Researcher: The surface this antibody Fv covers is a patch of strands, loops and adjoining helices on an anti-sigma factor antagonist from Acidobacteriota.

The target is: MLEIQTRRVEPDIVVLEIAGKITLGRESKELEWATENLVREQQKKIIFDLTGVTRIDSTGVGIIVMSAAQVKNSGGELRVAGAMGHVEQVLRLSSVDKLVALHPSATAAATGF

The starting binder is: VH: DVQLQESGPSLVKPSQTLSLTCSVTGDSVSRGRNSWIRKFPGNRLEYMGYVAPSGVTYYNPSLKSRISITRDTSKNQYYLDLNSVTTEDTATYYCANRGNIYWGQGTLVTVSA VL: DIVLTQSPATLSVTPGNSVSLSCRASQSVSSQLHWYQQKSHESPRLLIKFASMLESGIPSRFSGSGSGTDFTLSINSVETEDFGMYFCQQSVISPNTFGGGTKLEIK

Computed backbone of the complex, before any changes:
């Protein structure tokens, strides 16, 4: 299962608090839809907070990469925060850290944003 | 297998602090979003706030000066404190987690002189 | 705050018939609209998340549709266990808000 909660950090940062699994199927669709909405609404500073994420597969990695590209194409930036343990390892082995900044927390990711 | 149970007083006097505990079994309070939701007489629901897996809290702006949501991972519990209550805070209080998939049974709190 | 307007307020139905419940948002919530059932003396139960995704363990006679501002919960062939309150909730814009509910009752 996956839960996604949106919150704002003033003045213009949007944090997606993501918990559960980012895997093929429903979970990937949920994250994809959430990101498409943010881009459609012209949000420029987006943080994916992965602190609650317990598993990610190749589809989930692809969604993060595609989300970062969509935000960049709209003139914004996507940052990733809170990836730990196996999830962090998968992101680094997939070279996501070369495309998207990985931060230890959403607070750290918001700093200087 | 995830179970939530609210506990605390059923009667609180105006101007006092309402304090409730949510005890969680079958899941860790550190892994998901832990929320408080209340239902007023007349079937109106209000999302009060949450503590995220990161430890970050969100509070409904209508309650922000009065509300605190905290957790204790060693006891696997999370808490609601609502300060300066009035009779308008009379409601059934629910704890919920994991995107509101799991709910406690609810506890009626009456605020009366 | 985003206002979610549910209609009708009360819907009377004979078991076996199908119904649709409406939720309309005051501004776009994209597909971040969720449906809950609450029976008398019970806690709310999540039925559908993200407008159309049926939650695990929920009967297939429940379905959801819509995006943006107009959303529908459909119950195909209502059963006696389905009577109660139905609420929509949006989760895209803080604060999270609920609709006022639709009461589904026996005709």
């Amino acid at each position: 299962m996956l839960e996604i909660q949106t919150r704002r950090v003033e003045p213009d940062i949007v944090v997606l608090e993501i918990a559960g699994k980012i895997t093929l199927g429903r979970e990937s669709k949920e994250l994809e839809w959430a990101t498409e909405n943010l881009v459609r609404e012209q949000q420029k500073k987006i943080i994916f907070d992965l602190t609650g994420v317990t598993r990610i597969d190749s589809t989930g990695v692809g969604i993060i990469v595609m989300s970062a590209a969509q935000v960049k194409n709209s003139g914004g930036e996507l940052r990733v925060a809170g990836a730990m343990g196996h999830v962090e390892q998968v992101l680094r082995l997939s070279s996501v850290d070369k495309l998207v900044a990985l931060h230890p927390s959403a607070t750290a990711a918001a700093t200087g944003f | 297998d995830v179970q939530l149970q609210e506990s605390g007083p059923s009667l609180v006097k105006p101007s006092q602090t309402l304090s409730l505990t949510c005890s969680v079994t079958g899941d860790s309070v550190s892994r998901g979003r832990n929320s408080w939701i209340r239902k007023f007489p007349g079937n109106r629901l209000e999302y009060m706030g949450y503590v995220a897996p990161s430890g970050v809290t969100y509070y409904n702006p209508s309650l922000k000066s009065r509300i605190s949501i905290t957790r204790d991972t060693s006891k696997n519990q999370y808490y609601l404190d609502l300060n300066s209550v009035t009779t308008e805070d009379t409601a059934t209080y629910y704890c919920a987690n994991r995107g509101n998939i799991y709910w406690g049974q609810g506890t009626l709190v009456t605020v009366s002189a | 705050d985003i206002v979610l307007t549910q209609s009708p307020a009360t819907l009377s139905v004979t078991p076996g018939n199908s119904v649709s419940l409406s939720c309309r948002a005051s501004q776009s919530v994209s597909s971040q609209l969720h449906w809950y059932q609450q029976k008398s003396h019970e806690s709310p139960r999540l039925l559908i998340k993200f407008a159309s995704m049926l939650e695990s363990g929920i009967p297939s006679r429940f379905s959801g549709s819509g995006s943006g501002t107009d959303f529908t919960l459909s119950i195909n062939s209502v059963e006696t266990e389905d009577f109660g309150m139905y609420f929509c909730q949006q989760s895209v814009i803080s604060p999270n808000t609920f609709g006022g509910g639709t009461k589904l009752e026996i005709k």

How do they meet?

Modeller: Every structure and outcome here is predicted rather than measured. Numbering is sequential along each chain, and residues called heavy or light are the binder's, the rest the target's. The heavy chain covers Met1 and the strand residues Glu3, Gln5 and Glu17. The light chain mainly meets a helix carrying Arg26, Glu30 and Trp33.

Researcher: What do heavy Ile101Leu and light Leu54Pro do?

Modeller: The design ranks about the same, so neither stays. In CDR-H3, leucine lies against Met1 as isoleucine does. In CDR-L2, the hydrogen bond to Arg26 comes from the binder's backbone and survives the swap.

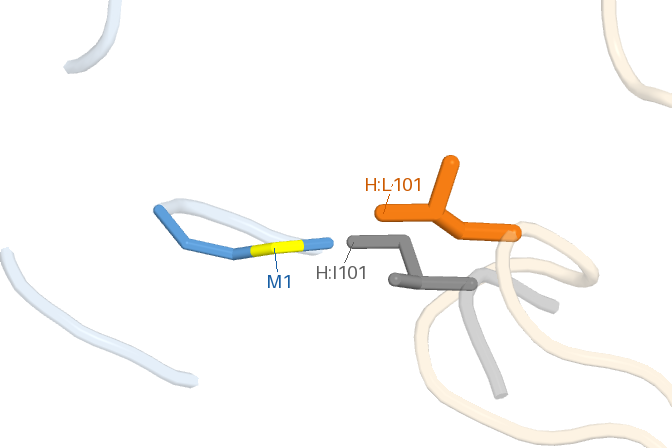
Heavy Ile101Leu beside Met1, with the old side chain gray, the new one orange and target residues blue. Here and below, any dashes link polar atoms that lie close in one sampled model; the text counts only contacts that most of the models share.

Researcher: And light Ser30Asn, in CDR-L1?

Modeller: The ranking is essentially unchanged. Serine has no consistent contact, while asparagine hydrogen-bonds to Glu41, and light Ser31 now touches Trp33. These additions bring no evident gain, so serine stays.

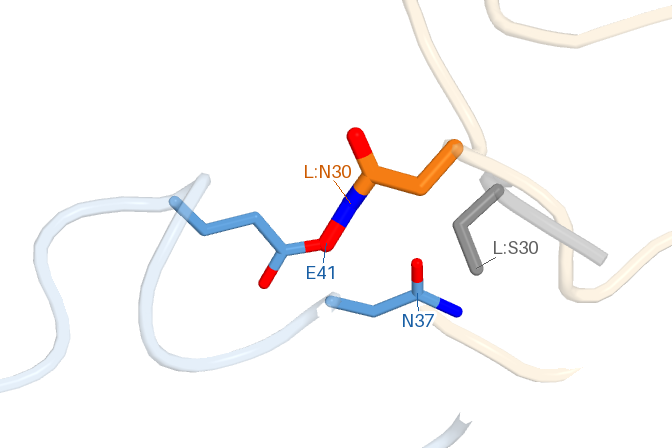
Light Ser30Asn with Asn37 and Glu41.

Researcher: What about heavy Arg33Tyr, Asn97Tyr and Gly99Arg with light Leu54Gln?

Modeller: It ranks far worse, with no reliable placement on the target. In the working design, heavy Arg33 forms a salt bridge with Glu3, heavy Gly99 bonds to it through the backbone, and heavy Asn97 grazes it. Bulkier side chains may crowd that spot, but no single mutation can be blamed.

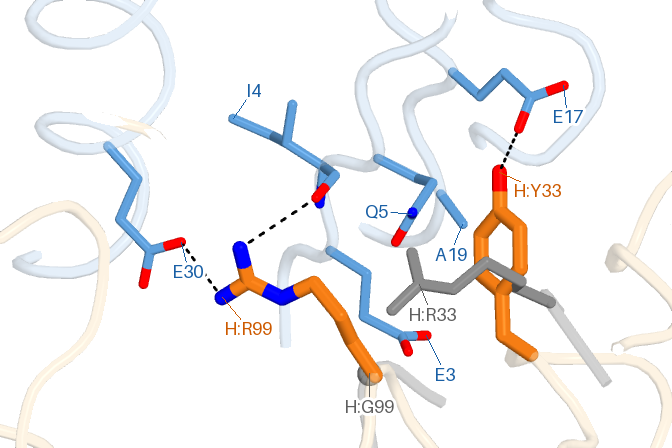
Heavy Arg33Tyr and Gly99Arg near Glu3, Gln5 and Glu17.

Researcher: Light Ser30Asp by itself?

Modeller: The modelled interface deteriorates sharply, leaving no dependable pose. Since the similarly sized asparagine is tolerated and reaches Glu41, repulsion between aspartate and that glutamate is a likely cause.

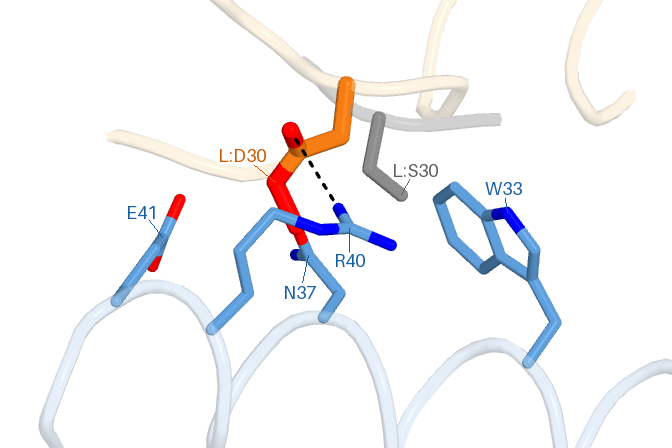
Light Ser30Asp with Asn37, Arg40 and Glu41.

Researcher: How do heavy Arg33Thr and light Ser91Tyr fare?

Modeller: They rank level with the working design and are dropped. In CDR-H1, threonine replaces the Glu3 salt bridge with a hydrogen bond and keeps the backbone bond. In CDR-L3, tyrosine only brushes Thr6, much like serine. Heavy Tyr50 loses Glu17. The salt bridge seems dispensable in this combination.

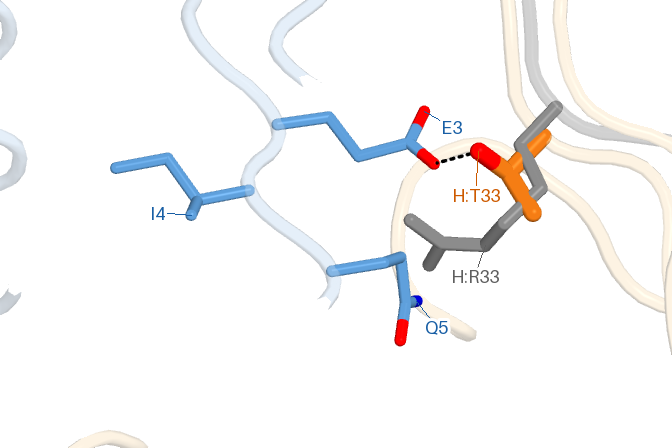
Heavy Arg33Thr with Glu3, Ile4 and Gln5.

Researcher: Heavy Pro53Leu with light Ser30His, Phe50Leu and Asn96Arg?

Modeller: That ranks much worse, and no trustworthy pose emerges. The mutations alter heavy Pro53's fit against Gly52, light Phe50's against Glu30 and Trp33, and light Asn96's hydrogen bond to Gln5. Any of these could matter.

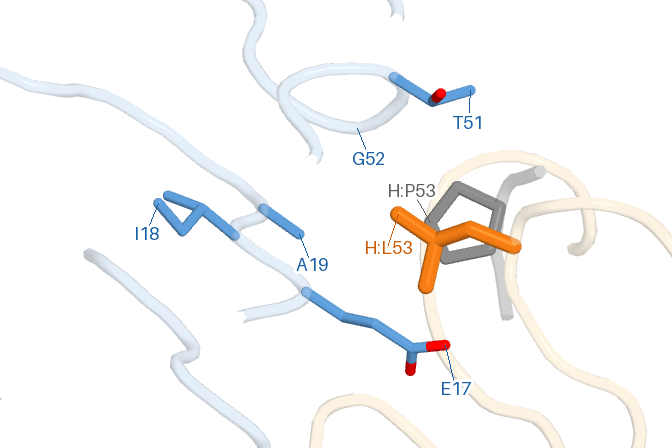
Heavy Pro53Leu near Thr51 and Gly52.

Researcher: What happens with heavy Arg98Lys and light Met53Asn?

Modeller: The modelled interface improves greatly, and this becomes the working design. In CDR-H3, lysine rests on Met1, where arginine made a backbone bond to Glu3. In CDR-L2, methionine merely lay against Arg26, Glu30 and Trp33, whereas asparagine hydrogen-bonds to the first two and still touches the tryptophan. Light Lys49, in the framework, gains a salt bridge to Glu27 and a bond to Leu2's backbone, though light Glu55 also nears Glu27. An amide plausibly suits this charged helix, but the two mutations share the credit.

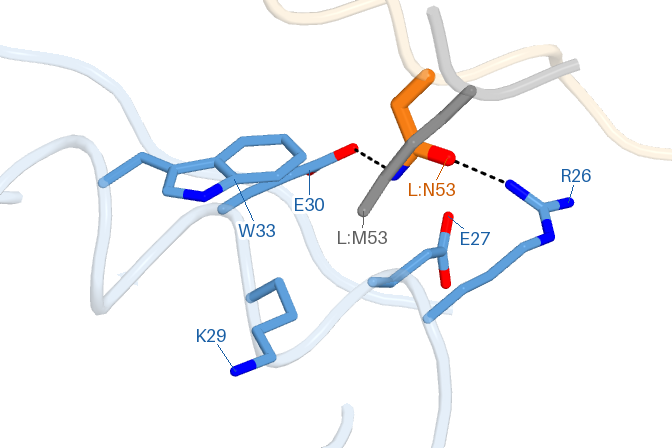
Light Met53Asn with Arg26, Glu30 and Trp33.

Researcher: Heavy Tyr50Leu with light Ser30Ala, Gln32Val and Ile93Val?

Modeller: The design ranks far worse and cannot be placed with confidence. In the working design, heavy Tyr50 hydrogen-bonds to Glu17, light Ser30 to Asn37 and light Gln32 to Thr6, while light Ile93 hardly meets the target. The nonpolar replacements cannot make those bonds, which may explain the drop.

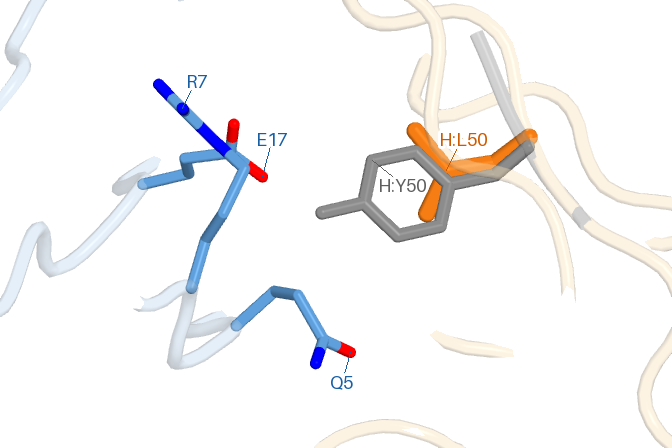
Heavy Tyr50Leu, laid onto the earlier design's pose, with Gln5, Arg7 and Glu17.

Researcher: And heavy Arg33Asn with light Glu55Gln?

Modeller: A large deterioration of the modelled interface follows. Asparagine trades the Glu3 salt bridge for a hydrogen bond, and glutamine removes the like charge beside Glu27. Despite new contacts elsewhere, the heavy chain loses Tyr50's bond to the target's Glu17 and some packing on Arg7 and Met1. The threonine design tolerated similar losses at Glu3 and Glu17, so the contacts don't fully explain this.

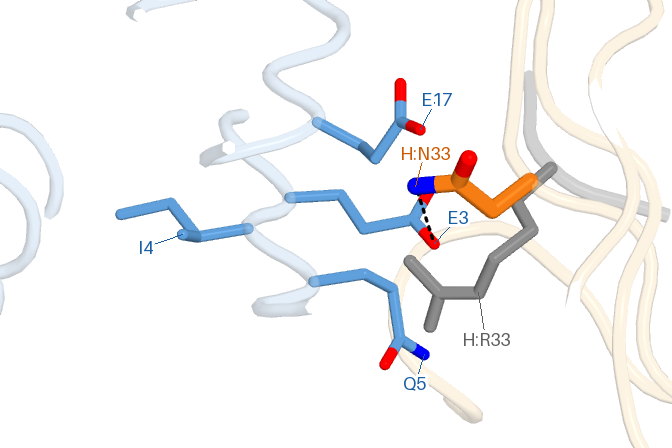
Heavy Arg33Asn with Glu3, Gln5 and Glu17.

Researcher: What of heavy Lys98Tyr and light Ser91Asn?

Modeller: This ranks better, and both carry forward. Tyrosine keeps the packing on Met1. Where serine only skimmed the target's strand, asparagine hydrogen-bonds to Ile4's backbone, and its own backbone bonds to Gln5 and Thr6. Heavy Arg33 gains a salt bridge to Glu17 while losing its backbone bond to Glu3. Pairing with the exposed strand may help, though neither mutation is seen alone.

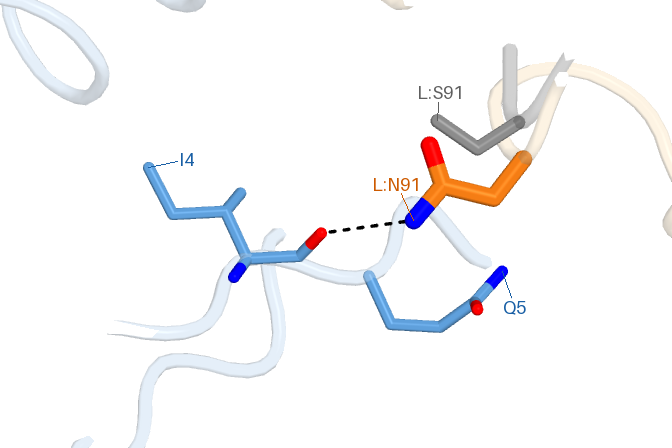
Light Ser91Asn with Ile4 and Gln5.

Researcher: Heavy Tyr50Lys and Gly99Arg with light Glu55Gln and Ser56Gln?

Modeller: It ranks far worse, without a credible pose. Heavy Tyr50's ring no longer covers Gln5, and a long side chain replaces heavy Gly99 beside Glu3. The light mutations lie near Glu27 and Arg26. Both designs with heavy Gly99Arg lose their pose, suggesting limited room, but both carry other changes.

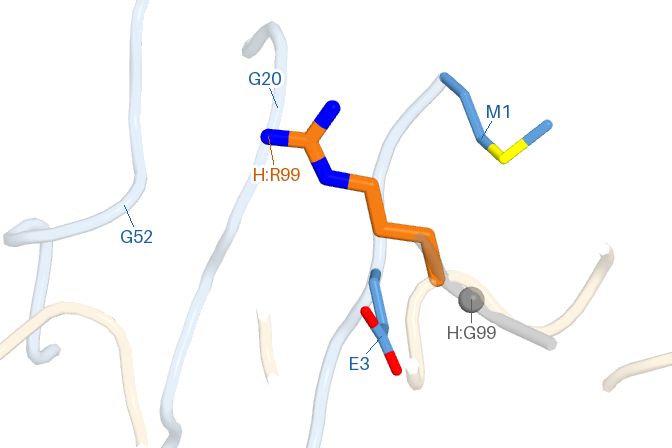
Heavy Gly99Arg near Met1 and Glu3.

Researcher: Heavy Tyr50Leu and Pro53Gly with light Phe50Trp and Ser56Asn?

Modeller: The modelled interface deteriorates severely, and the binder's position becomes uncertain. Heavy Tyr50's ring is gone, and glycine removes the proline resting on Thr51 and Gly52. Tryptophan may be too large where light Phe50 sits among Ile4, Glu30 and Trp33. These effects cannot be separated.

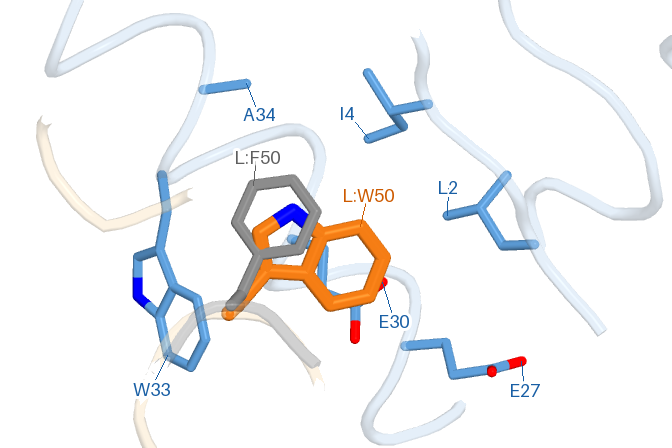
Light Phe50Trp, laid onto the earlier design's pose, with Ile4, Glu30 and Trp33.

Researcher: Light Val92Lys alone?

Modeller: It ranks better and joins the working design. Valine in CDR-L3 leaned on Thr6, while lysine reaches Glu41 and forms a salt bridge. Light Asn53 adds a bond to Arg26, and light Ser30 loses one to Asn37. The mutation itself earns the credit, probably by pairing with the glutamate's charge.

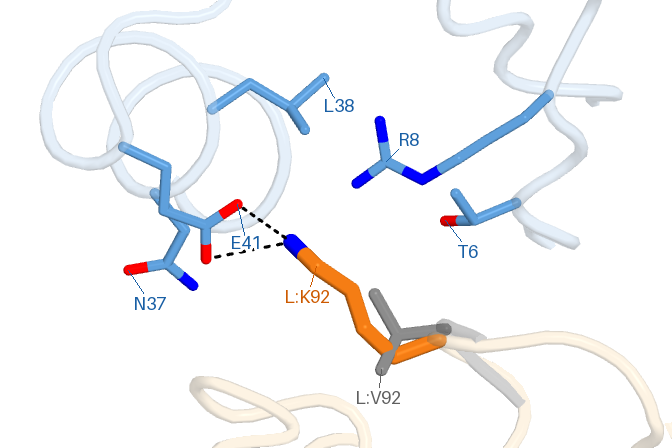
Light Val92Lys with Thr6 and Glu41.

Researcher: Light Ser30Glu with light Phe50Tyr?

Modeller: The pair ranks much worse. Glutamate forms a salt bridge with Arg40 but sits close to Glu41, echoing the suspected trouble with aspartate. Tyrosine bonds to Ile4's backbone yet loses phenylalanine's packing on Ile4, Trp33 and Ala34. Light Lys49 also loses its bond to Leu2. Repulsion, lost packing or both could be responsible.

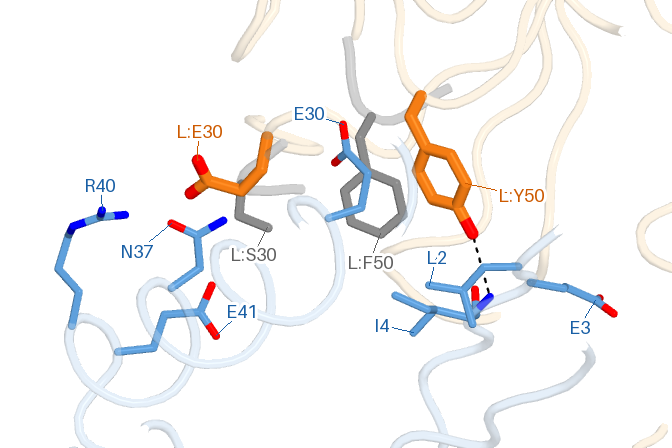
Light Phe50Tyr and Ser30Glu with Ile4, Glu30, Arg40 and Glu41.

Researcher: Heavy Tyr50Trp with light Ser31Asn, Leu54Ser and Ser94Leu?

Modeller: The modelled interface improves, and all are kept. In CDR-H2, tryptophan still covers Gln5 but gives up the Glu17 bond. Light Asn31 and Ser54 preserve the bonds to Asn37 and Arg26, and light Ser30 regains its bond to Asn37. Where serine grazed Thr6, light Leu94 packs against Arg7, which heavy Val56 releases. The larger hydrophobic side chains may cover the strand better, but credit stays with the set.

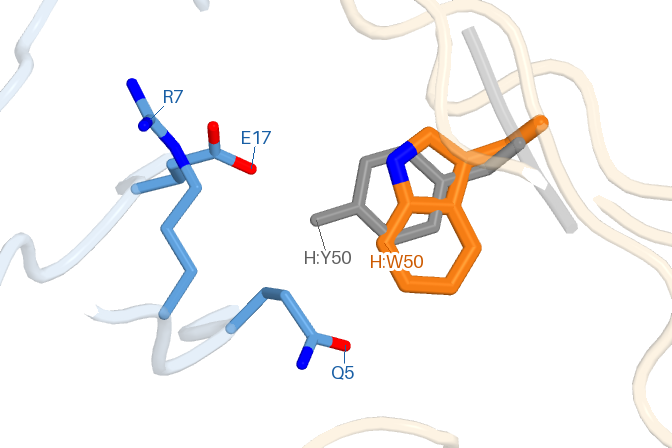
Heavy Tyr50Trp with Gln5, Arg7 and Glu17.

Researcher: And light Gln32His with light Asn53Gly?

Modeller: That ranks worse, so the working design stands. Histidine exchanges the Thr6 bond for one to Asn37 and touches Ala34. Glycine forfeits asparagine's bonds to Arg26 and Glu30 and its contact with Trp33, and light Lys49 loses its salt bridge to Glu27. The thinner polar network is a plausible cause, though histidine may contribute.

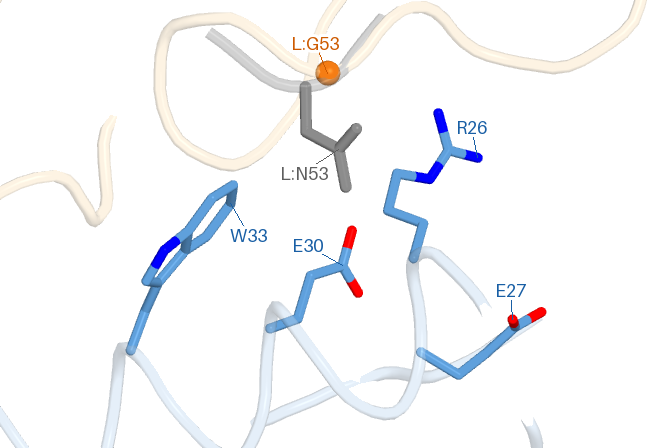
Light Asn53Gly with Arg26, Glu27, Glu30 and Trp33.

Researcher: Which design is best overall?

Modeller: The one carrying heavy Tyr50Trp and Arg98Tyr with light Ser31Asn, Met53Asn, Leu54Ser, Ser91Asn, Val92Lys and Ser94Leu. It ranks far better than the start, with a confidently predicted interface.

Its sequence is: VH: DVQLQESGPSLVKPSQTLSLTCSVTGDSVSRGRNSWIRKFPGNRLEYMGWVAPSGVTYYNPSLKSRISITRDTSKNQYYLDLNSVTTEDTATYYCANYGNIYWGQGTLVTVSA VL: DIVLTQSPATLSVTPGNSVSLSCRASQSVSNQLHWYQQKSHESPRLLIKFASNSESGIPSRFSGSGSGTDFTLSINSVETEDFGMYFCQQNKILPNTFGGGTKLEIK

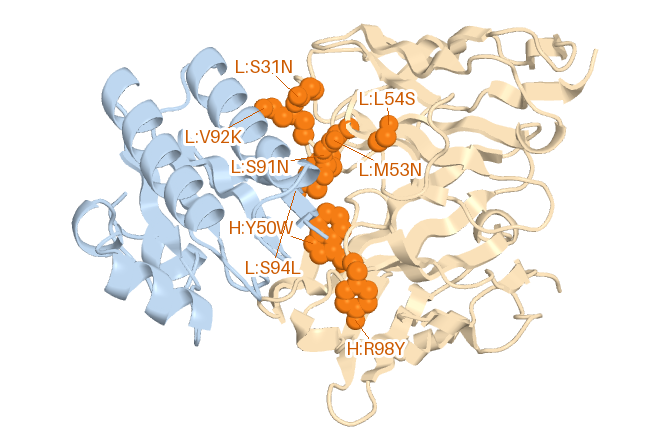
The whole final complex, with the target pale blue, the binder pale orange and side chains that differ from the start as orange spheres.

Researcher: What does this target want from a binder?

Modeller: The predictions favor positive charges facing its glutamates: light Lys92 at Glu41, light Lys49 at Glu27 and Glu30, and heavy Arg33 at Glu3 and Glu17, although threonine passes there in one combination. They favor small amides at light 53, for Arg26 and Glu30, and at light 91, for the strand backbone. Packing comes from light Phe50 between strand and helix, an aromatic at heavy 50 over Gln5, heavy Tyr98 on Met1, heavy Pro53 on Thr51 and Gly52, and light Leu94 on Arg7.

The clearest thing to avoid is an acid at light 30, near Glu41. Less certainly, since these mutations come only in groups, the predictions discourage replacing light Phe50, removing the ring at heavy 50, putting arginine at heavy 99 or stripping the side chain from light 53.